The target was a cytochrome c domain-containing protein from Nitrospinota.

Target sequence: MNRWSQVVLLFCLCLFAGKEATGNPLQPKADVELGKKIFETHCKVCHGVNGDGATFAANALNPPPRNFTTEKSRQELSPERMLTSVSGGREGTAMMPWAPVLSKLEIHSAVLYIRKMLMNLPE

Starting minibinder: DDYREVRRRARSLAEELLEMGSLKERERRFKRFMDERPHFTSTEKFLVIKVVVKILRENGLAPAGAADQ

The predicted pose of the binder on its target:
Amino acid sequence: MNRWSQVVLLFCLCLFAGKEATGNPLQPKADVELGKKIFETHCKVCHGVNGDGATFAANALNPPPRNFTTEKSRQELSPERMLTSVSGGREGTAMMPWAPVLSKLEIHSAVLYIRKMLMNLPE
Amino acid sequence: DDYREVRRRARSLAEELLEMGSLKERERRFKRFMDERPHFTSTEKFLVIKVVVKILRENGLAPAGAADQ
């Protein structure tokens, strides 16, 4: 009575190829002037007006705020990594999640500002 | 809101800092406060910084947000 039913269990069809854009991950409407305003309002207290992390608050933090002005930072900080950190924060630090407070456009604009104006990156 | 006690502690810390005679004393005290509170969330830590820096700035003690020489 035991017919070997070739019951092909095809239930795990997670065929999602993760398609990450290889180009600029920032929104096309991201704006350097908006990014500057957001940075100065929310970010400079820890990161400094020039993004070098040399602030009163930074002395109290372990790890200290990222110094955006270094070659190490230019090499290590992808736009995707920066968007993740700003949006979701960094546990164990004073970098709070900004997604509940800032729009996606505001976050992307702040990252654009930091990269272009403080890190001297072309895009 | 859930941050009432954090704000109160930050204000109390700022009042201590206002009584100190040097930037280095204020930096050491602020660092000690934060080191004693490793269980503060990132939002709570940011809020302490925001309150303390605001109060210090209002009292003319240090330029906040930049390392001016």

Every structure and binding outcome here was computed, and none was measured.

## Variant 1

L23M+R28K+K31P+S42N made predicted binding weaker than in the starting design, the first baseline. Binder Ser42 had rested against target Ala94, whereas Asn42 hydrogen-bonded to the target backbone at Arg90, Thr93 and Met95. Proline at position 31 may have strained the binder's helix 2 enough to outweigh those bonds.

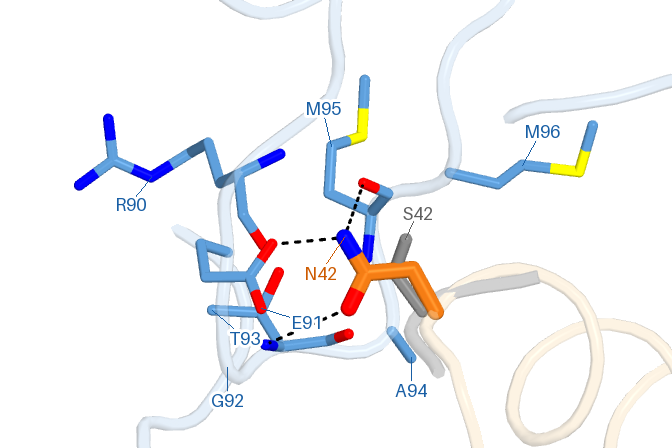
S42N, with the old side chain gray, the new one orange and target residues Arg90 to Met96 blue. Dashes in these pictures mark polar contacts in a single prediction; only those that persist from model to model count as bonds in the text.

## Variant 2

With S42V+V52P+G65S+A67Q, predicted binding was much weaker. The binder could not be placed reliably, so contacts offered no explanation, though proline in its helix 3 was a plausible culprit.

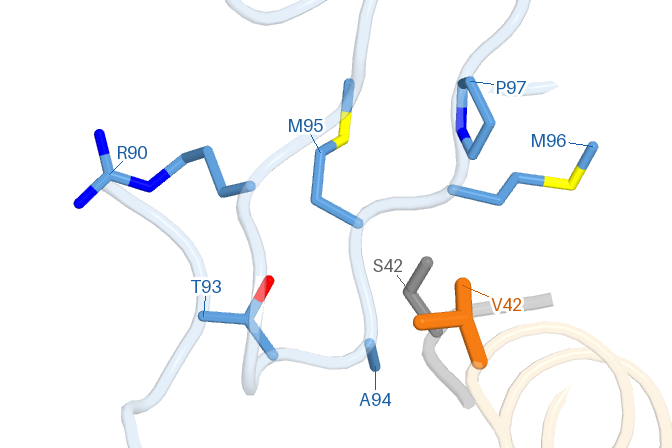
S42V near target Arg90, Ala94 and Met96.

## Variant 3

R26W+E27A+F30I+F46W weakened predicted binding sharply and left no dependable pose. The original side chains had covered target Phe56, Asn59, Ala60, Met96 and Trp98, so both contacting helices of the binder were altered at once.

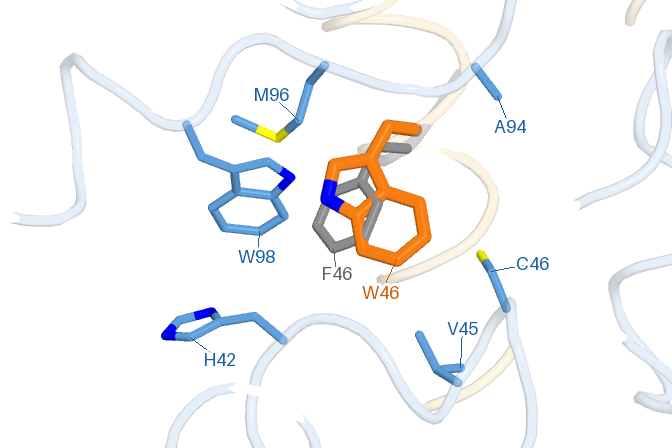
F46W near target His42, Met96 and Trp98.

## Variant 4

K31L alone gave far weaker predicted binding. Binder Lys31 had lain against target Ala60, and with leucine the docking became uncertain. The site may prefer a long, polar side chain to a branched, hydrophobic one.

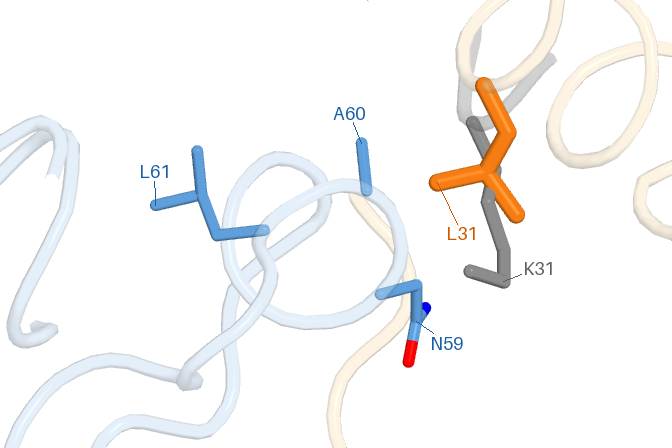
K31L beside target Asn59, Ala60 and Leu61.

## Variant 5

F46Y made predicted binding stronger and became the baseline. Binder Phe46 had packed against target Met96 and Trp98. Tyrosine kept that packing, reached target His42 and hydrogen-bonded to its backbone, while binder Lys50 gained a bond to the backbone of target Thr41. The site apparently suited a ring with a polar tip, which could cover hydrophobic side chains and pair with a nearby peptide group.

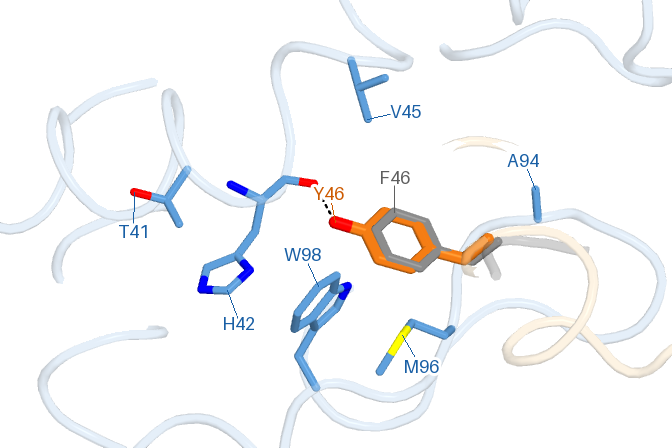
F46Y among target Thr41, His42, Met96 and Trp98.

## Variant 6

Predicted binding was weaker with L23N+K31R+Y46F+G65D. The backbone bonds to target His42 and Thr41 disappeared, consistent with undoing F46Y, and binder Asn23 lost leucine's contact with target Phe56. A new bond from binder Arg31 to the backbone of target Asn59 evidently did not compensate.

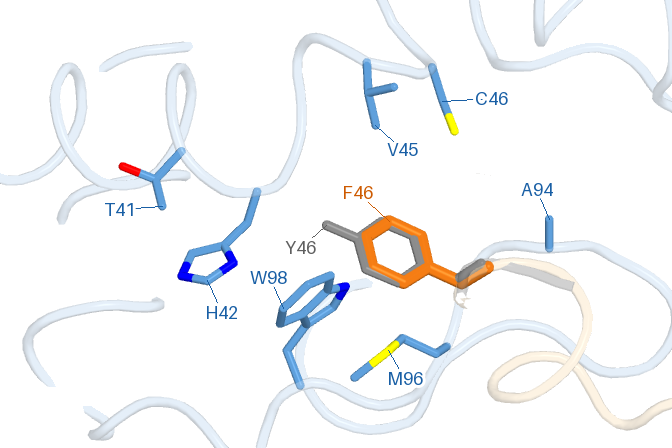
Y46F among target Thr41, His42, Met96 and Trp98.

## Variant 7

A67T left predicted binding about the same and was not kept. Binder Ala67 had grazed target Val49 and Asp52, whereas the Thr67 backbone hydrogen-bonded to target Lys44. A bond from a terminal loop may repay little more than the cost of holding that loop still.

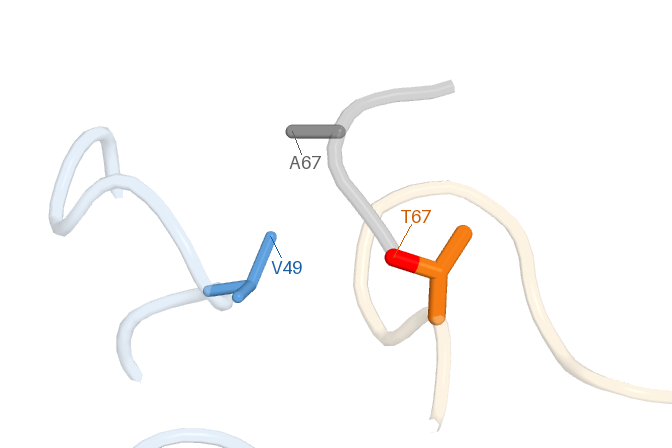
A67T near target Val49, with the old binder laid onto the new pose.

## Variant 8

After M34L, predicted binding was essentially unchanged, and the baseline stood. Both side chains touched target Ala60, suggesting that either hydrophobic residue could serve.

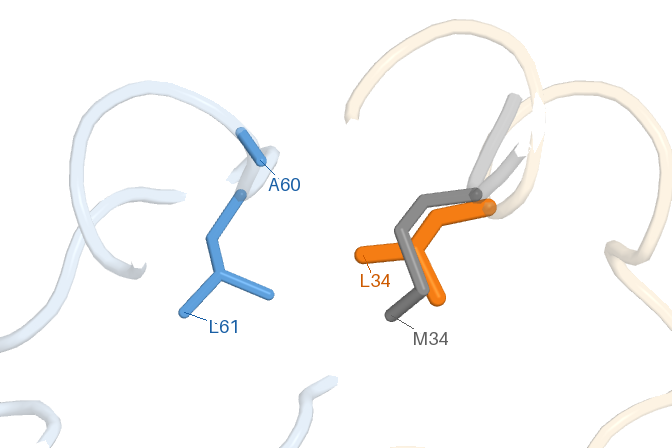
M34L beside target Ala60 and Leu61.

## Variant 9

L17M+R26Q+S42V+V53M led to much weaker predicted binding, with no trustworthy model of the complex. In this baseline, binder Ser42 hydrogen-bonded to the backbone of target Arg90 and Thr93. Valine's side chain cannot do so, but the other mutations could also have contributed.

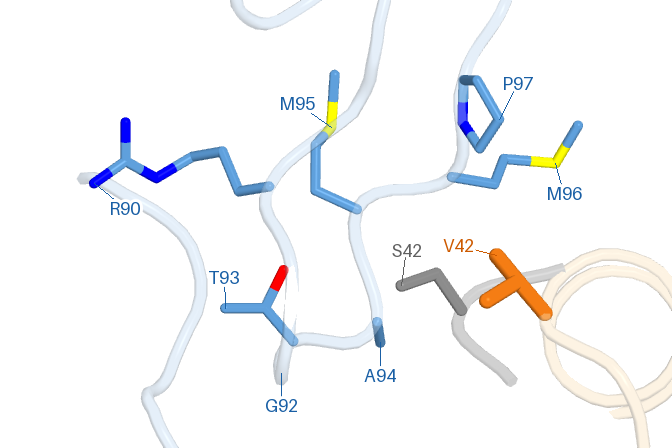
S42V near target Arg90, Thr93 and Met96.

## Variant 10

Predicted binding became far weaker with L17F+L23F+F30P+Y46F. Binder positions 23, 26 and 27 all lost hold of target Phe56, although Val52 and Val53 of the binder now reached it. The bond to target His42 also vanished. Proline lacks the backbone NH that helical hydrogen bonding needs and may have distorted helix 2.

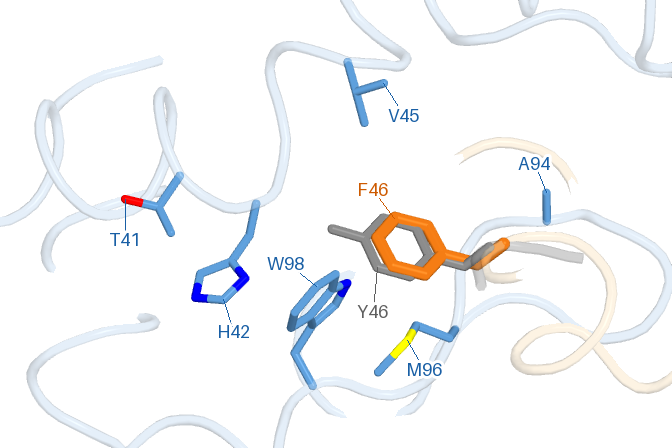
Y46F near target His42, Met96 and Trp98.

## Variant 11

D35E made no appreciable difference to predicted binding and was set aside. Neither acidic side chain engaged the target consistently, which fitted the neutral result.

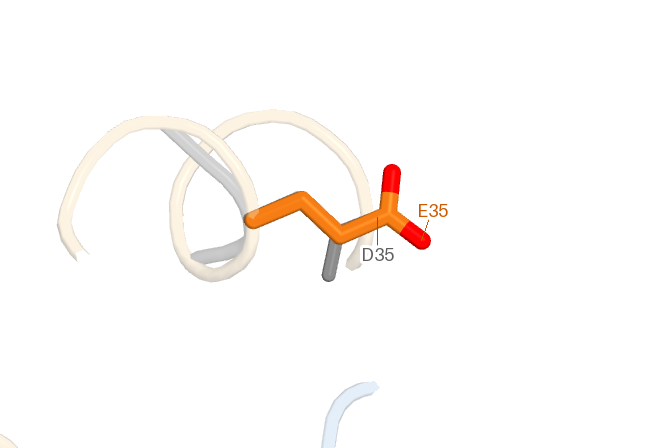
D35E, with no target residue close enough to draw.

## Variant 12

S42D by itself weakened predicted binding greatly. Binder Asp42 touched target Met95 and Met96 but lost serine's backbone bonds to target Arg90 and Thr93. Binder Glu27 also let go of target Asn59. Unlike serine, a charged aspartate side chain cannot donate a hydrogen bond, so it was probably a poor partner for the carbonyls of this target loop.

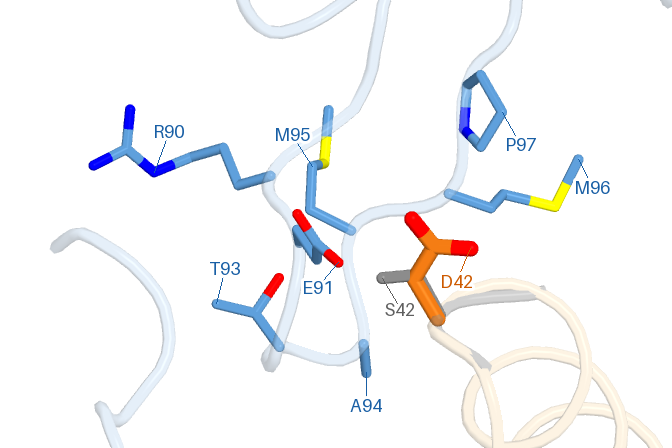
S42D beside target Arg90, Thr93, Met95 and Met96.

## Variant 13

For E27L+F30L+Y46E+P63M, predicted binding was much weaker, and no reliable pose emerged. Plausible causes included replacing the ring against target Met96 and Trp98 with a charge, and removing the binder carboxylate that had bonded to target Asn59.

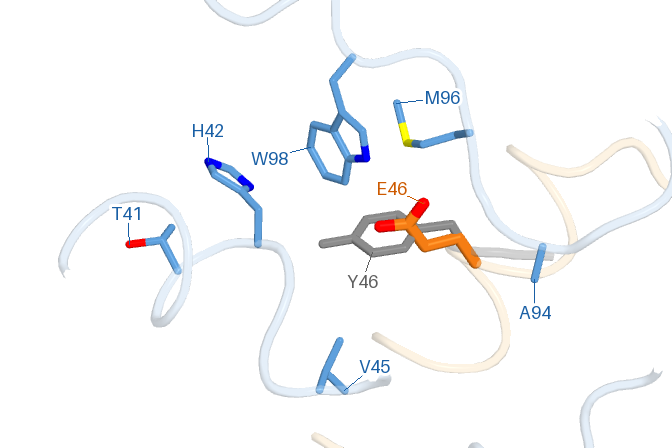
Y46E near target His42, Met96 and Trp98.

## Variant 14

F30L+K31R+K45M+A62L gave stronger predicted binding, and all four mutations joined F46Y in the baseline. Binder Leu30 kept phenylalanine's contacts with target Phe56 and Ala60, while binder Arg31 added a bond to the backbone of target Asn59. Binder Met45 traded lysine's backbone bond to target Gly92 for packing along Gly92, Thr93 and Ala94. From the binder's loop, Leu62 reached target Phe56, which alanine had not.

Broader hydrophobic coverage may have helped, but no mutation was isolated. Both F30L and K31R had already appeared in variants predicted to be weaker, a reminder that a combination says little about each member.

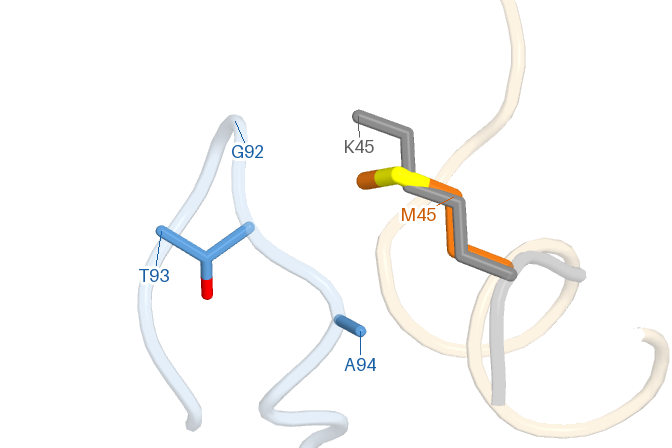
K45M beside target Gly92, Thr93 and Ala94.

## Variant 15

E27L made predicted binding far weaker. Leucine still touched target Phe56 and Asn59, but binder Glu27's hydrogen bond to Asn59 was gone. As this was the only mutation, glutamate's bond or charge likely supplied something that packing could not replace.

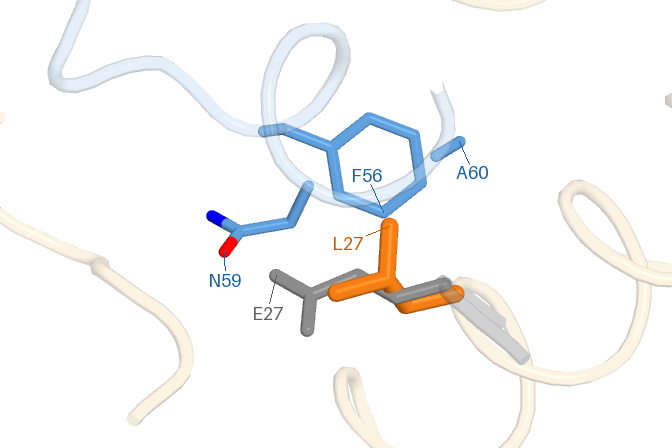
E27L beside target Phe56, Asn59 and Ala60.

## Variant 16

Much weaker predicted binding followed R31Y+Y46R+K50E+V53A. The replaced residues had bonded to the target backbone at Asn59, His42 and Thr41 and covered target Val45. The new complex was too uncertain to interpret, but disturbing so many anchors was presumably costly.

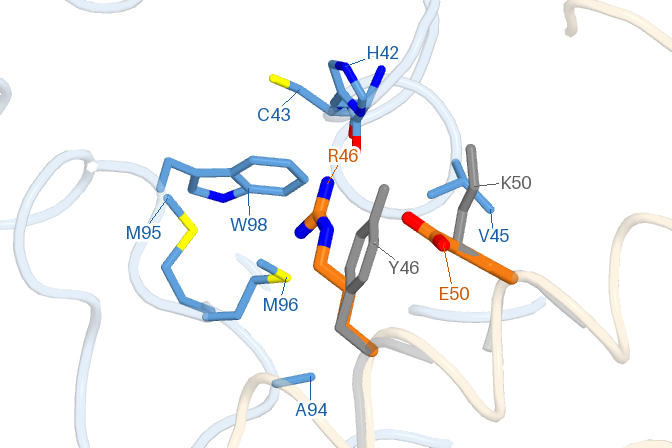
Y46R+K50E near target His42, Val45 and Trp98, with the variant laid onto the baseline's pose.

## Variant 17

With R26Y+L30V+S42Y+D68Q, predicted binding was far weaker. Binder Tyr42 spread over target Gly89 to Glu91 and Met95 to Pro97, yet made neither of serine's backbone bonds. Binder Arg31 also lost its bond to target Asn59. Wider contact seemed a poor substitute for a precise polar fit, though S42Y was not tested alone.

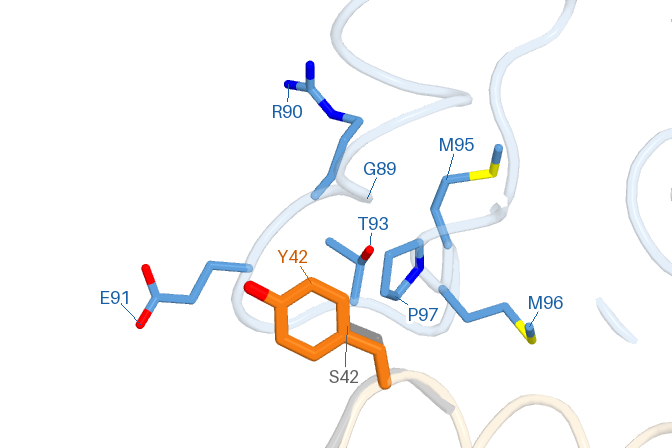
S42Y among target Gly89, Arg90, Met96 and Pro97.

## Variant 18

E27Q+M45F+L56M+L62E weakened predicted binding. Binder Gln27 bonded to the backbone of target Phe56 instead of to Asn59, and binder Arg31 lost its Asn59 bond too. Binder Phe45 touched only target Ala94. Binder Met56 stayed against target Phe56, but binder Glu62 did not, as might be expected of a negative charge beside a hydrophobic ring. Any of these losses could have mattered.

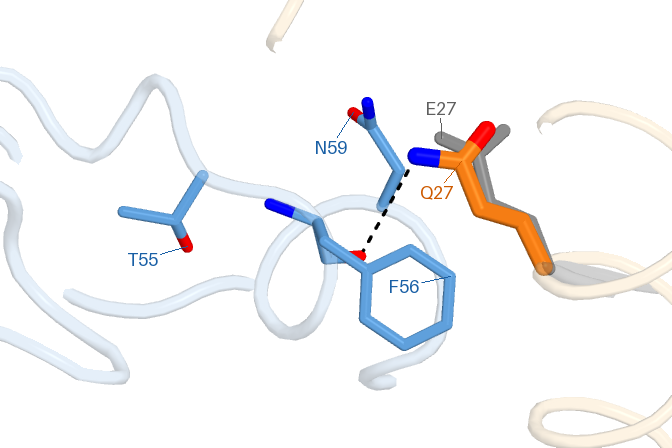
E27Q beside target Thr55, Phe56 and Asn59.

## The final design

Variant 14 was the best overall, carrying F30L+K31R+K45M+F46Y+A62L. Its interface was modelled with confidence, and its predicted binding was much stronger than the starting design's.

Final sequence: DDYREVRRRARSLAEELLEMGSLKERERRLRRFMDERPHFTSTEMYLVIKVVVKILRENGLLPAGAADQ

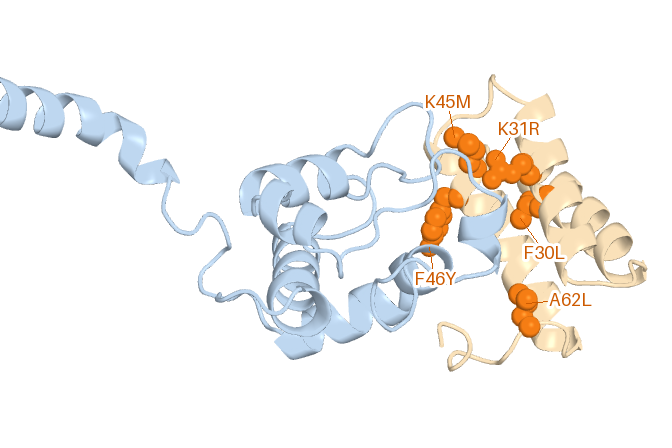
The final complex, with the target pale blue, the binder pale orange and the side chains changed from the start as orange spheres.

## What the predictions favored

On binder helix 3, the predictions favored tyrosine at 46, with its ring against target Met96 and Trp98 and a bond to the target's His42 backbone. Position 42 suited serine, a small hydrogen-bond donor, at the target's Arg90 to Thr93 loop. Binder Lys50 bonded to target Thr41, while binder Met45, Ile49 and Val53 supplied hydrophobic packing.

Around target Phe56, the favored design placed binder leucines at 23, 30, 56 and 62, though their separate contributions were untested. Nearby target Asn59 called for polar partners, provided by binder Glu27 and Arg31.

Single mutations argued against leucine at binder positions 27 and 31 and aspartate at 42. Combinations argued, less directly, against prolines within the binder's helices, valine or tyrosine at 42, and a charged residue in place of the ring at 46.